Client: What surface does my nanobody cover on its target, the regulatory protein CsrD from Enterobacteriaceae?

The target, possibly a single domain, is MRWRTLIEQMLSRGGPRIYQKPAVMKNGNVHHRELMCRIFDGTEEVISAEYLPMVLQFGLSEEYDRQQITRLIPFLSFWPEENLALQVTVESLIRPRFQRWLRDTLRKVRISGEILLG

The starting nanobody is QVQLVESGGGLVQAGGSLRLSCAASGFTYPIFLTAWYRQAPGKEREWVAAIKNRGGRTRYADSVKGRFTISRDNAKNTVYLQMNSLKPEDTAVYYCNVDEERNRYELETYWGQGTQVTVSA

Predicted complex (target, then binder):
């Protein structure tokens, strides 16, 4: 019950806080950027490992994943050559409507880098 | 404490103009990227425009190119969205989103509370 309120509030505000961390190769160059998500419960940050099981349990995975990806669009527009690792739930990836939406969304940005789905 | 305050929304007839402001305060680290998003009733939030803090380069969603202009006033730590030739389809709550660069490798994102724009036919 408390978890549902927290998750629904996060979604109503446009999704989690997103941190981006470069994965650096041994030569010092950036290989890709990893996305880490957190939500704020009013006093502490809650990491995705803690809240994602609740998102899945409540059937909110597709809305969550759509919001996460929507927040990346301006970044992808500025740096279409960057390689990004996105964490997308299996529940979303198996849905044909979500697959089409994702493909269309990424096509509009005209990226030249790779998008790694995990 | 980080605060983002959007303002400048209102009711306007189609073909009119509005200028939105996003005033940022309380950031410990440099702002990296500021973006505007919008959300119409019953729809998902969508990206509208973005501006990089360094260099001031801008990007726009196709639906607003040529009509909207994003700009930054560094002295006021404020980002603007000039919206011209407004259409009823532009009706939405507009949200400011700011990426703070905590270090060269870590960005943290923040949202404002939103400002309503209503475009009547």
């Amino acid at each position: 019950m408390r978890w549902r309120t927290l998750i629904e509030q996060m979604l109503s505000r446009g999704g989690p806080r997103i941190y981006q961390k470069p994965a650096v190769m041994k030569n010092g160059n950036v290989h890709h950027r990893e996305l880490m998500c957190r939500i704020f419960d009013g006093t502490e940050e809650v990491i995705s490992a803690e809240y994602l099981p609740m998102v899945l349990q409540f059937g909110l995975s597709e809305e969550y994943d759509r919001q996460q990806i929507t927040r990346l669009i301006p970044f992808l527009s500025f740096w279409p050559e960057e390689n990004l690792a996105l964490q997308v739930t299996v529940e979303s990836l198996i849905r044909p409507r979500f697959q089409r939406w994702l493909r269309d969304t990424l096509r509009k940005v005209r990226i030249s880098g790779e998008i790694l789905l995990g | 404490q980080v605060q983002l305050v959007e303002s400048g929304g209102g009711l306007v007839q189609a073909g009119g103009s509005l200028r939105l402001s996003c005033a940022a305060s309380g950031f410990t680290y440099p702002i990296f990227l500021t973006a505007w998003y919008r959300q119409a009733p019953g729809k998902e939030r969508e990206w509208v425009a973005a501006i990089k803090n360094r260099g001031g380069r801008t990007r726009y969603a196709d639906s607003v190119k040529g009509r909207f202009t994003i700009s930054r006033d560094n002295a006021k730590n404020t980002v603007y969205l000039q919206m011209n030739s407004l259409k009823p389809e532009d009706t939405a709550v507009y949200y400011c989103n700011v990426d703070e660069e905590r270090n060269r490798y870590e960005l943290e994102t923040y949202w404002g509370q939103g400002t309503q724009v209503t475009v009547s036919a």

Consultant: It covers a helical stretch from the target's Arg66 to Phe78, the adjoining Trp79, and a strand around Arg17 to Pro22. Framework residues, CDR1 and CDR2 face the helical side, while CDR3 reaches the strand. Numbering is sequential along each chain, with no antibody scheme. All structures and outcomes here are model predictions, not experimental results. Each design is compared with the working design, the best so far.

Client: Does L33H+T58L make it a weaker binder?

Consultant: Yes, much weaker by prediction. The binder's Leu33 in CDR1 rests on the target's Phe78, which Thr58 in CDR2 only grazes. After the swaps, the model cannot place the binder reliably. Polar histidine may suit that aromatic surface poorly, but either swap could be responsible.

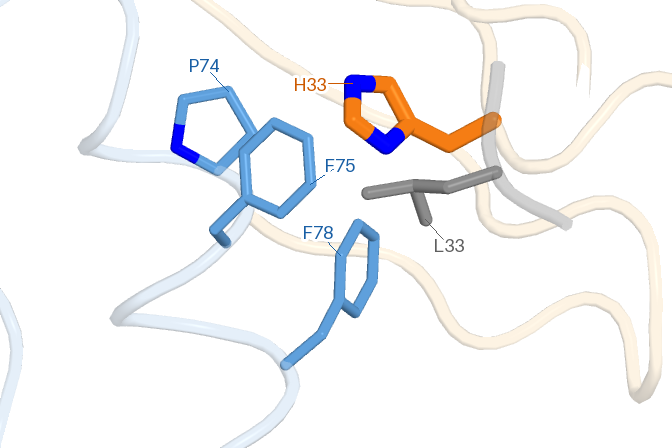
L33H near the target's Pro74, Phe75 and Phe78, with the old side chain gray, the new one orange and target residues blue. In every panel, a dashed line is a polar contact in that particular model; only those that persist from model to model count as bonds in the text.

Client: Rate N97S+Y105F: helps, hurts, or neutral?

Consultant: Neutral, as predicted. In CDR3, serine at 97 skims the target's Arg71 as asparagine does, and phenylalanine at 105 keeps tyrosine's contact with the target's Pro22. The hydroxyl looks dispensable. We stay with the start.

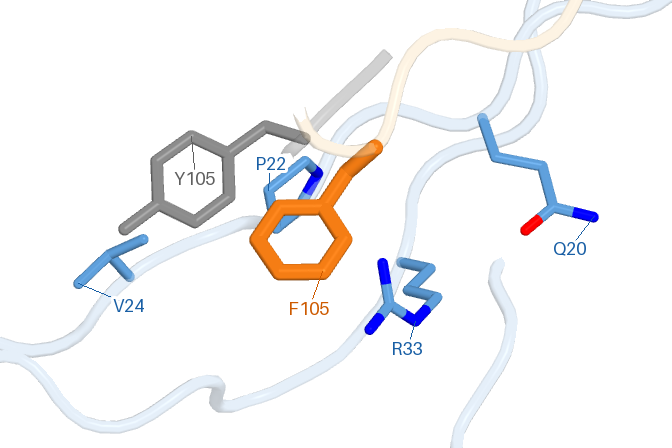
Y105F with the target's Gln20, Pro22, Val24 and Arg33.

Client: Give me a call on I51Q+L107A: keep, cut, or indifferent?

Consultant: Cut; predicted binding worsens. CDR2 position 51 hardly reaches the target's Phe78 either way. In CDR3, leucine's packing against the target's Gln20 gives way to a backbone hydrogen bond. Lost nonpolar bulk at either position could be the cost.

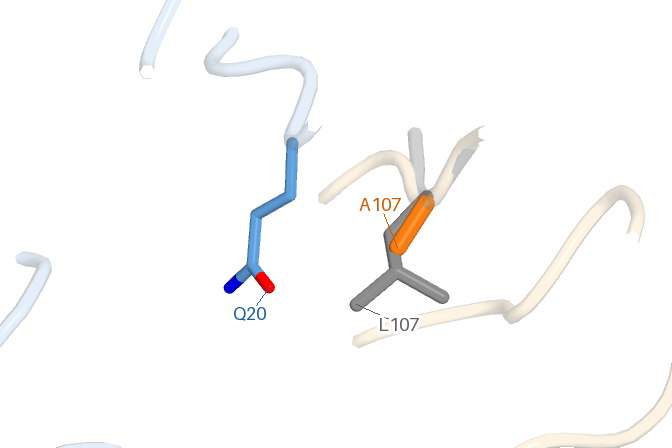
L107A beside the target's Gln20.

Client: Does A50I+R59F reduce affinity?

Consultant: Yes, predicted affinity drops sharply. Both CDR2 residues originally touch the target's Phe78, and Arg59 also hydrogen-bonds to the backbone of the target's Ser77. No reliable pose emerges afterward. Crowding at 50 or losing that bond might explain it.

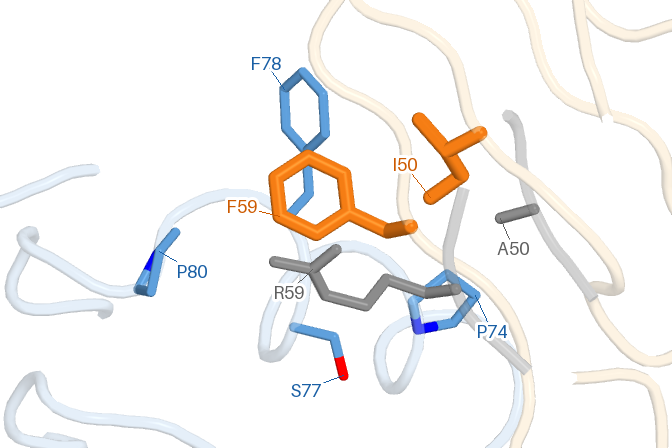
A50I and R59F near the target's Pro74, Ser77, Phe78 and Pro80.

Client: How's binding affected by E106T+L107M+T109S?

Consultant: Positively, in the model, so this becomes the working design. In CDR3, Thr106 settles against the target's Tyr19, where glutamate only brushed Gln20. Position 107 moves from the target's Gln20 to Phe75, a good partner for flexible, nonpolar methionine. Ser109 turns a faint contact with the target's Arg71 into a hydrogen bond, and the binder's Asn97 and Asp99 engage that arginine too. No single swap can take the credit.

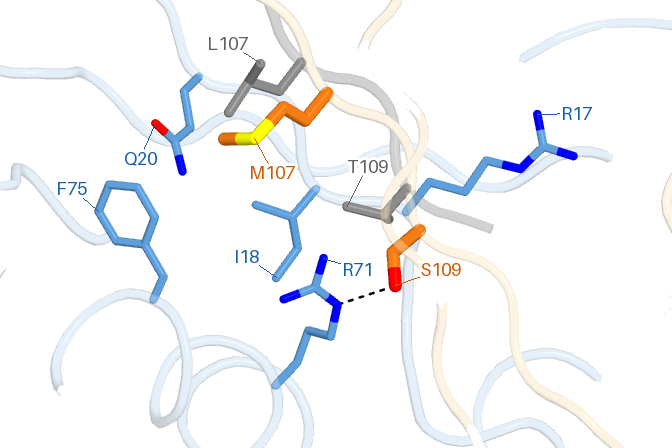
L107M and T109S among the target's Arg17, Ile18, Gln20, Arg71 and Phe75.

Client: Does D99H+R104E weaken binding?

Consultant: Yes, it is predicted to. The binder loses Asp99's salt bridge and Asn97's hydrogen bond to the target's Arg71, and His99 finds no stable partner. Position 104, previously unengaged, only grazes the target's Pro22. The lost bonds may matter, though the swaps aren't separated.

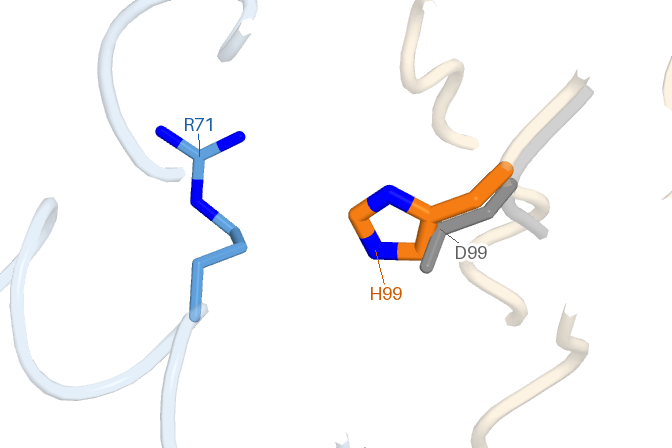
D99H beside the target's Arg71.

Client: Does K52L+R102I help, hurt, or neither?

Consultant: It helps predicted binding, and both swaps carry forward. Leu52 in CDR2 keeps lysine's contacts with the target's Phe78 and Trp79, without bringing a charge to those rings. Ile102 in CDR3 lies against the target's Arg17, where arginine had no lasting contact. The pose also shifts: the binder's Arg57 reaches Phe78 and its Asp62 pairs with the target's Arg110, while Asn97 and Asp99 lose their bonds to Arg71. The gain may be spread widely.

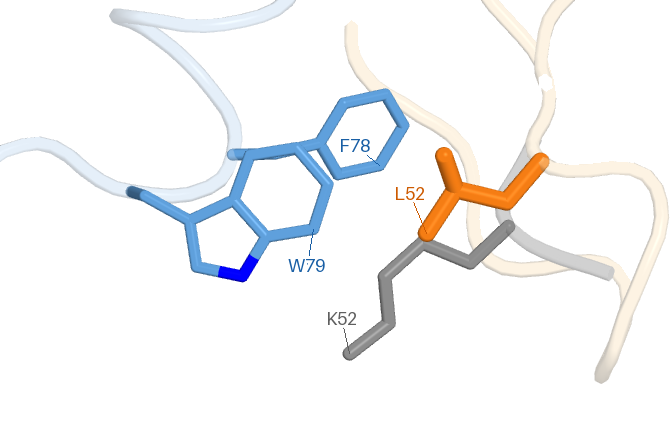
K52L against the target's Phe78 and Trp79.

Client: Keep or cut R104K?

Consultant: Cut; modelled binding worsens. In this pose, the backbone of the binder's Arg104 hydrogen-bonds to the target's Gln20, whereas lysine makes no persistent contact. Charge and backbone atoms are unchanged, so the effect may be indirect, through loop shape.

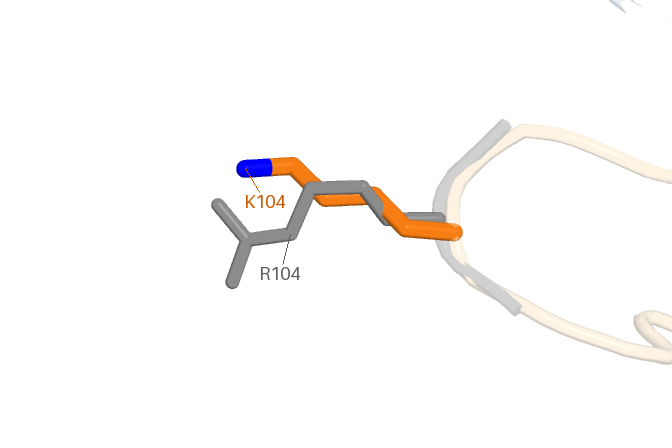
R104K, with no target residue close enough to draw.

Client: Does A35M+S109D lower affinity?

Consultant: Yes, computed affinity decreases. Met35 in CDR1 meets the target's Pro74 more fully than alanine, but the binder's Leu33 loses that proline and Tyr37 loses its hydrogen bond to the target's Thr70. Methionine may displace its neighbors. Asp109, like serine in this pose, makes only glancing contacts, with no salt bridge to the target's nearby arginines.

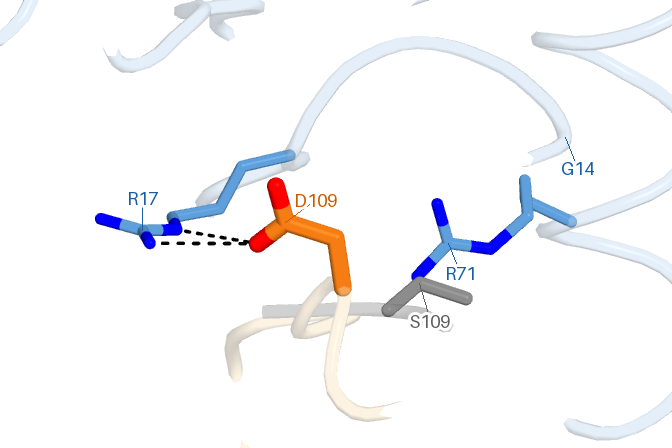
S109D near the target's Gly14, Arg17 and Arg71.

Client: How's binding affected by L52F+S109D+Y110N?

Consultant: Very negatively, by prediction. The binder's Phe52 retains the target's Phe78 and Trp79, and Asp109 now forms a salt bridge with the target's Arg17. But Asn110 drops tyrosine's hydrogen bond to the target's Arg13, and the binder's Tyr37, Trp47 and Asp62 lose contacts. A new salt bridge doesn't guarantee a better interface.

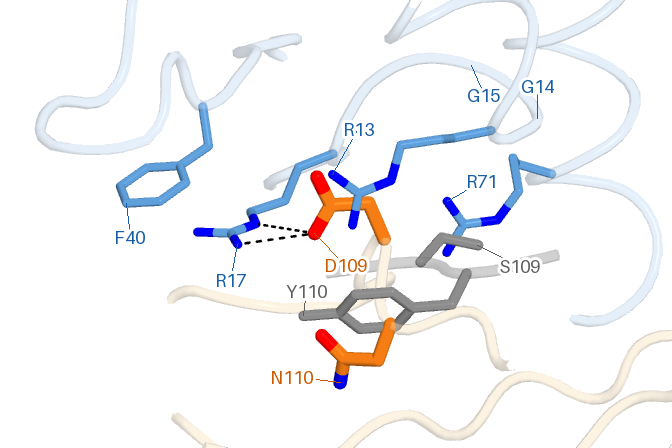
S109D and Y110N near the target's Arg13, Gly14, Arg17 and Arg71.

Client: Does D99H alone make it a weaker binder?

Consultant: No, a stronger one in the model, and it joins the working design. Since the pose shift, the binder's Asp99 lies against the target's Phe75, with no salt bridge left to lose. Histidine keeps that contact, and a ring plausibly suits it better than a carboxylate. The binder's Tyr105 also gains the target's Pro22, and Ser109 bonds to the backbone of Gly14. The earlier design with this swap had a different pose and included R104E.

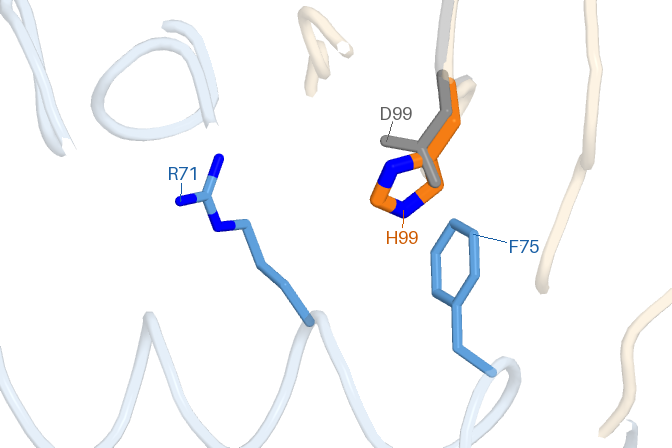
D99H with the target's Arg71 and Phe75.

Client: How do you rate L52W?

Consultant: It hurts predicted binding. Tryptophan touches the target's Phe78 and Trp79 as leucine does, but the binder's Phe32 loses Trp79 and its Tyr105 loses Pro22. The large ring may crowd its neighbor off the patch.

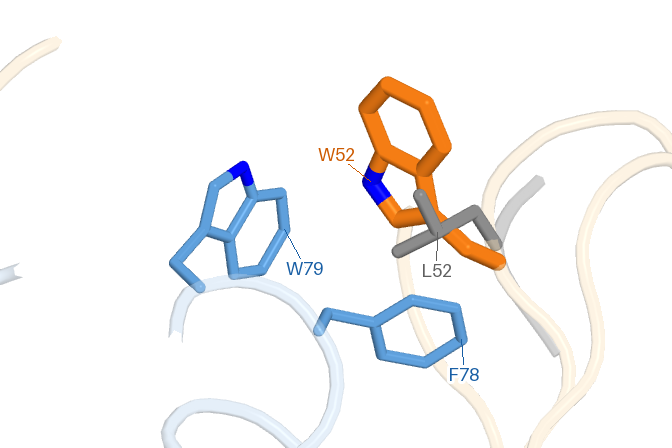
L52W against the target's Phe78 and Trp79.

Client: What's your call on S109Q?

Consultant: Cut; predicted binding is far worse. The binder's Ser109 hydrogen-bonds to the target's Gly14 backbone and Arg71. Glutamine loses both bonds and merely skims Ile18 and Arg71, while the binder's Leu33, Ile102 and Arg104 also lose contacts. The site seems to need a short polar side chain.

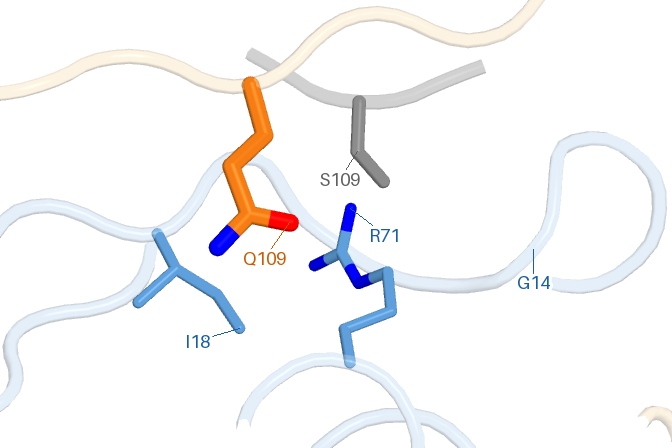
S109Q among the target's Gly14, Ile18 and Arg71.

Client: Does Y105D reduce affinity?

Consultant: No, predicted affinity seems steady, and tyrosine stays. Aspartate gives up packing against the target's Gln20 and Pro22, but keeps the backbone bond to Gln20 and adds another hydrogen bond there, perhaps compensating. The binder's Arg104 loses its bond too, so that loss alone hardly explains R104K.

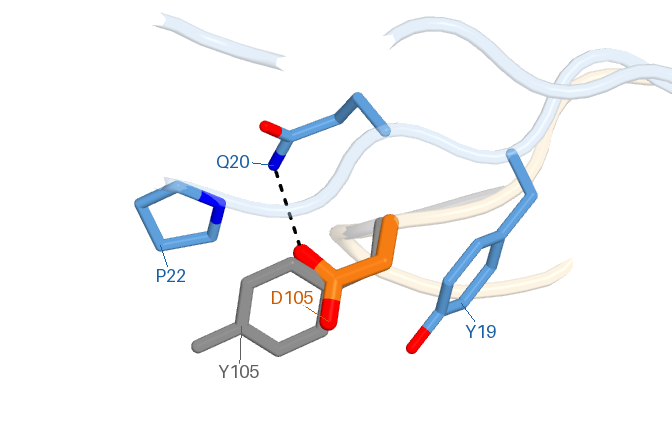
Y105D beside the target's Tyr19, Gln20 and Pro22.

Client: How's binding affected by Y110W?

Consultant: It isn't really, in the model. Either ring at this CDR3 position lies against the target's Arg13, and aromatic faces generally suit arginine. We retain tyrosine.

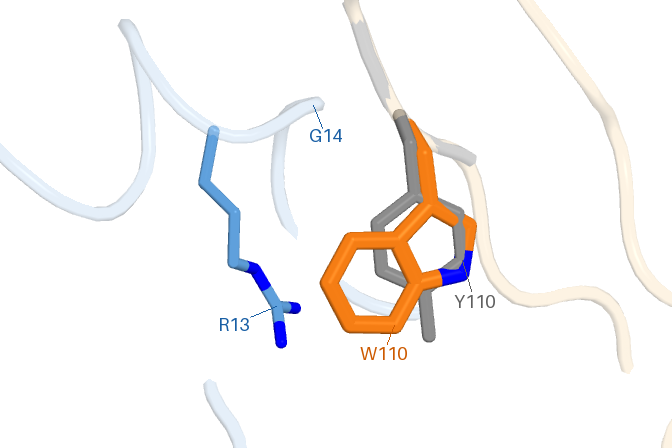
Y110W beside the target's Arg13 and Gly14.

Client: Does R59H+H99Y+S109W make it bind more weakly?

Consultant: Yes, far more weakly by prediction. The binder's His59 preserves arginine's contacts and adds a hydrogen bond to the target's Ser77. Tyr99, however, leaves the target's Phe75, and Trp109 trades serine's hydrogen bonds for packing against the target's Ile18 and Arg71. That echoes S109Q, though the other swaps may contribute.

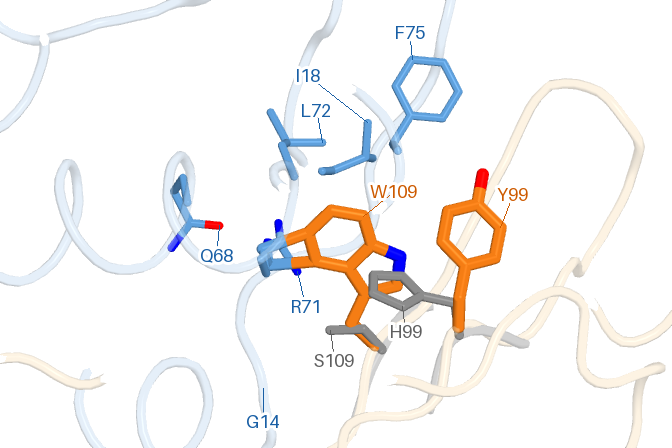
S109W and H99Y near the target's Gly14, Ile18, Arg71 and Phe75.

Client: Rate L33H+T106R.

Consultant: It hurts badly, as modelled. The binder's His33 keeps the target's Pro74 and Phe75 but loses Phe78. Arg106 holds on to the target's Tyr19 and forms a salt bridge with its Glu45, yet brings positive charge near Arg17, which threonine simply rested against. Repulsion and poorer packing are both plausible costs.

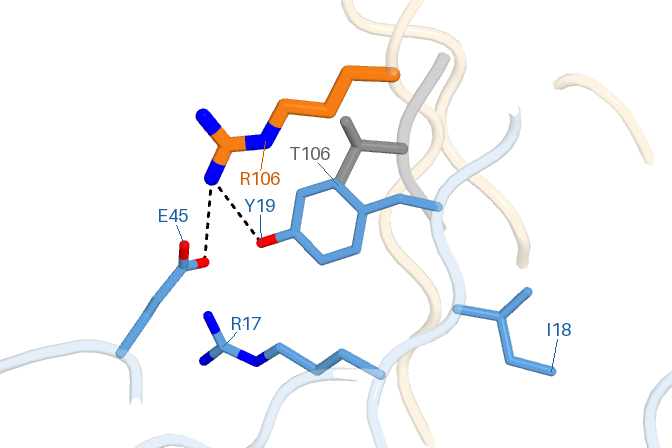
T106R among the target's Arg17, Ile18, Tyr19 and Glu45.

Client: Keep or cut L52D+R59L+T106E?

Consultant: Cut; computed binding falls steeply. The binder's Asp52 loses the target's Trp79 and sets a charge against Phe78. Leu59 still packs but cannot make arginine's hydrogen bond to the target's Ser77. Glu106 keeps the target's Tyr19, loses Arg17 and sits near the like-charged Glu45. Any of these could contribute.

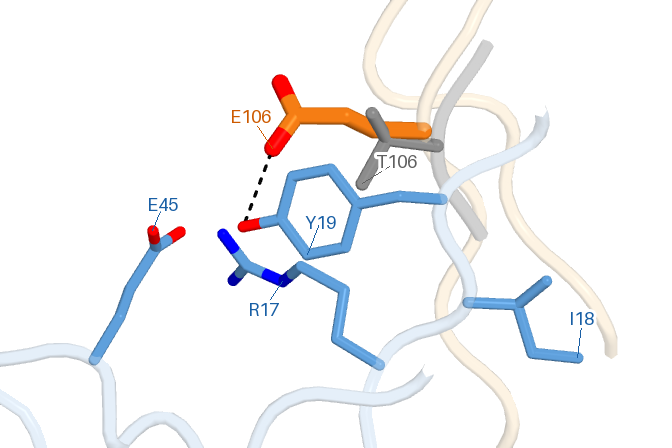
T106E among the target's Arg17, Ile18, Tyr19 and Glu45.

Client: Does T106I reduce affinity?

Consultant: No, expected affinity is about level, so threonine stays. Isoleucine keeps the target's Tyr19 and lets go of Arg17, suggesting that an uncharged, branched side chain is enough here.

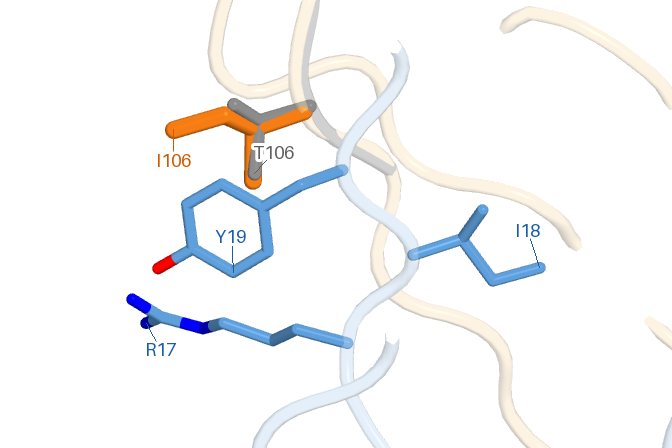
T106I beside the target's Arg17, Ile18 and Tyr19.

Client: Which design is best overall?

Consultant: The working design, carrying K52L+D99H+R102I+E106T+L107M+T109S. It is predicted to bind far better than the start, with a confidently modelled interface.

Its sequence is QVQLVESGGGLVQAGGSLRLSCAASGFTYPIFLTAWYRQAPGKEREWVAAILNRGGRTRYADSVKGRFTISRDNAKNTVYLQMNSLKPEDTAVYYCNVHEEINRYTMESYWGQGTQVTVSA

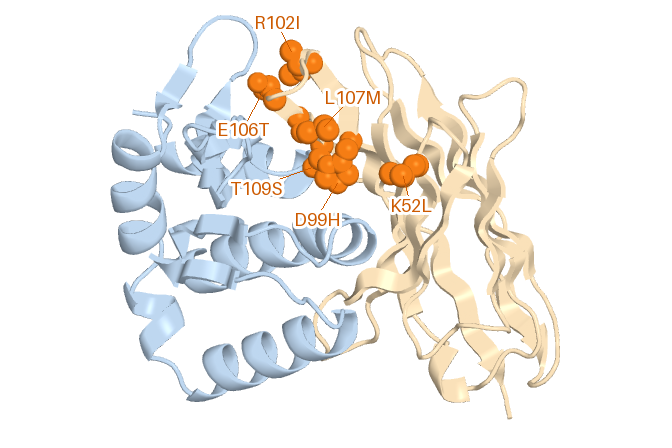
The whole final complex, with the target pale blue, the binder pale orange and side chains that differ from the start as orange spheres.

Client: So what does this target want from a binder?

Consultant: The predictions favor largely nonpolar cover for the target's Pro74, Phe75, Phe78 and Trp79. The binder supplies Phe32, Leu33, small alanines at 35 and 50, a mid-sized Leu52 and, in this pose, His99. Its Tyr37, Trp47 and Arg59 hold the helix, with Arg59 bonding to the target's Ser77 backbone, while its Glu44 and Asp62 pair with the target's Arg66 and Arg110.

Along the strand, they favor CDR3 backbone bonds from 105 and 107 to the target's Gln20 and Ile18, with Glu108 bridging the target's Arg13 and Arg17. The binder does well with Ile102, Arg104, an uncharged residue at 106, serine at 109 and an aromatic ring at 110, while the side chain at 105 is forgiving.

The clearest swaps to avoid are tryptophan at 52, lysine at 104 and glutamine at 109. Histidine at 33, extra bulk at 35 or 50, replacing Arg59, aspartate at 52 or 109, tryptophan at 109 and new charges at 106 also look unfavorable in the predictions, though these appear only alongside other swaps.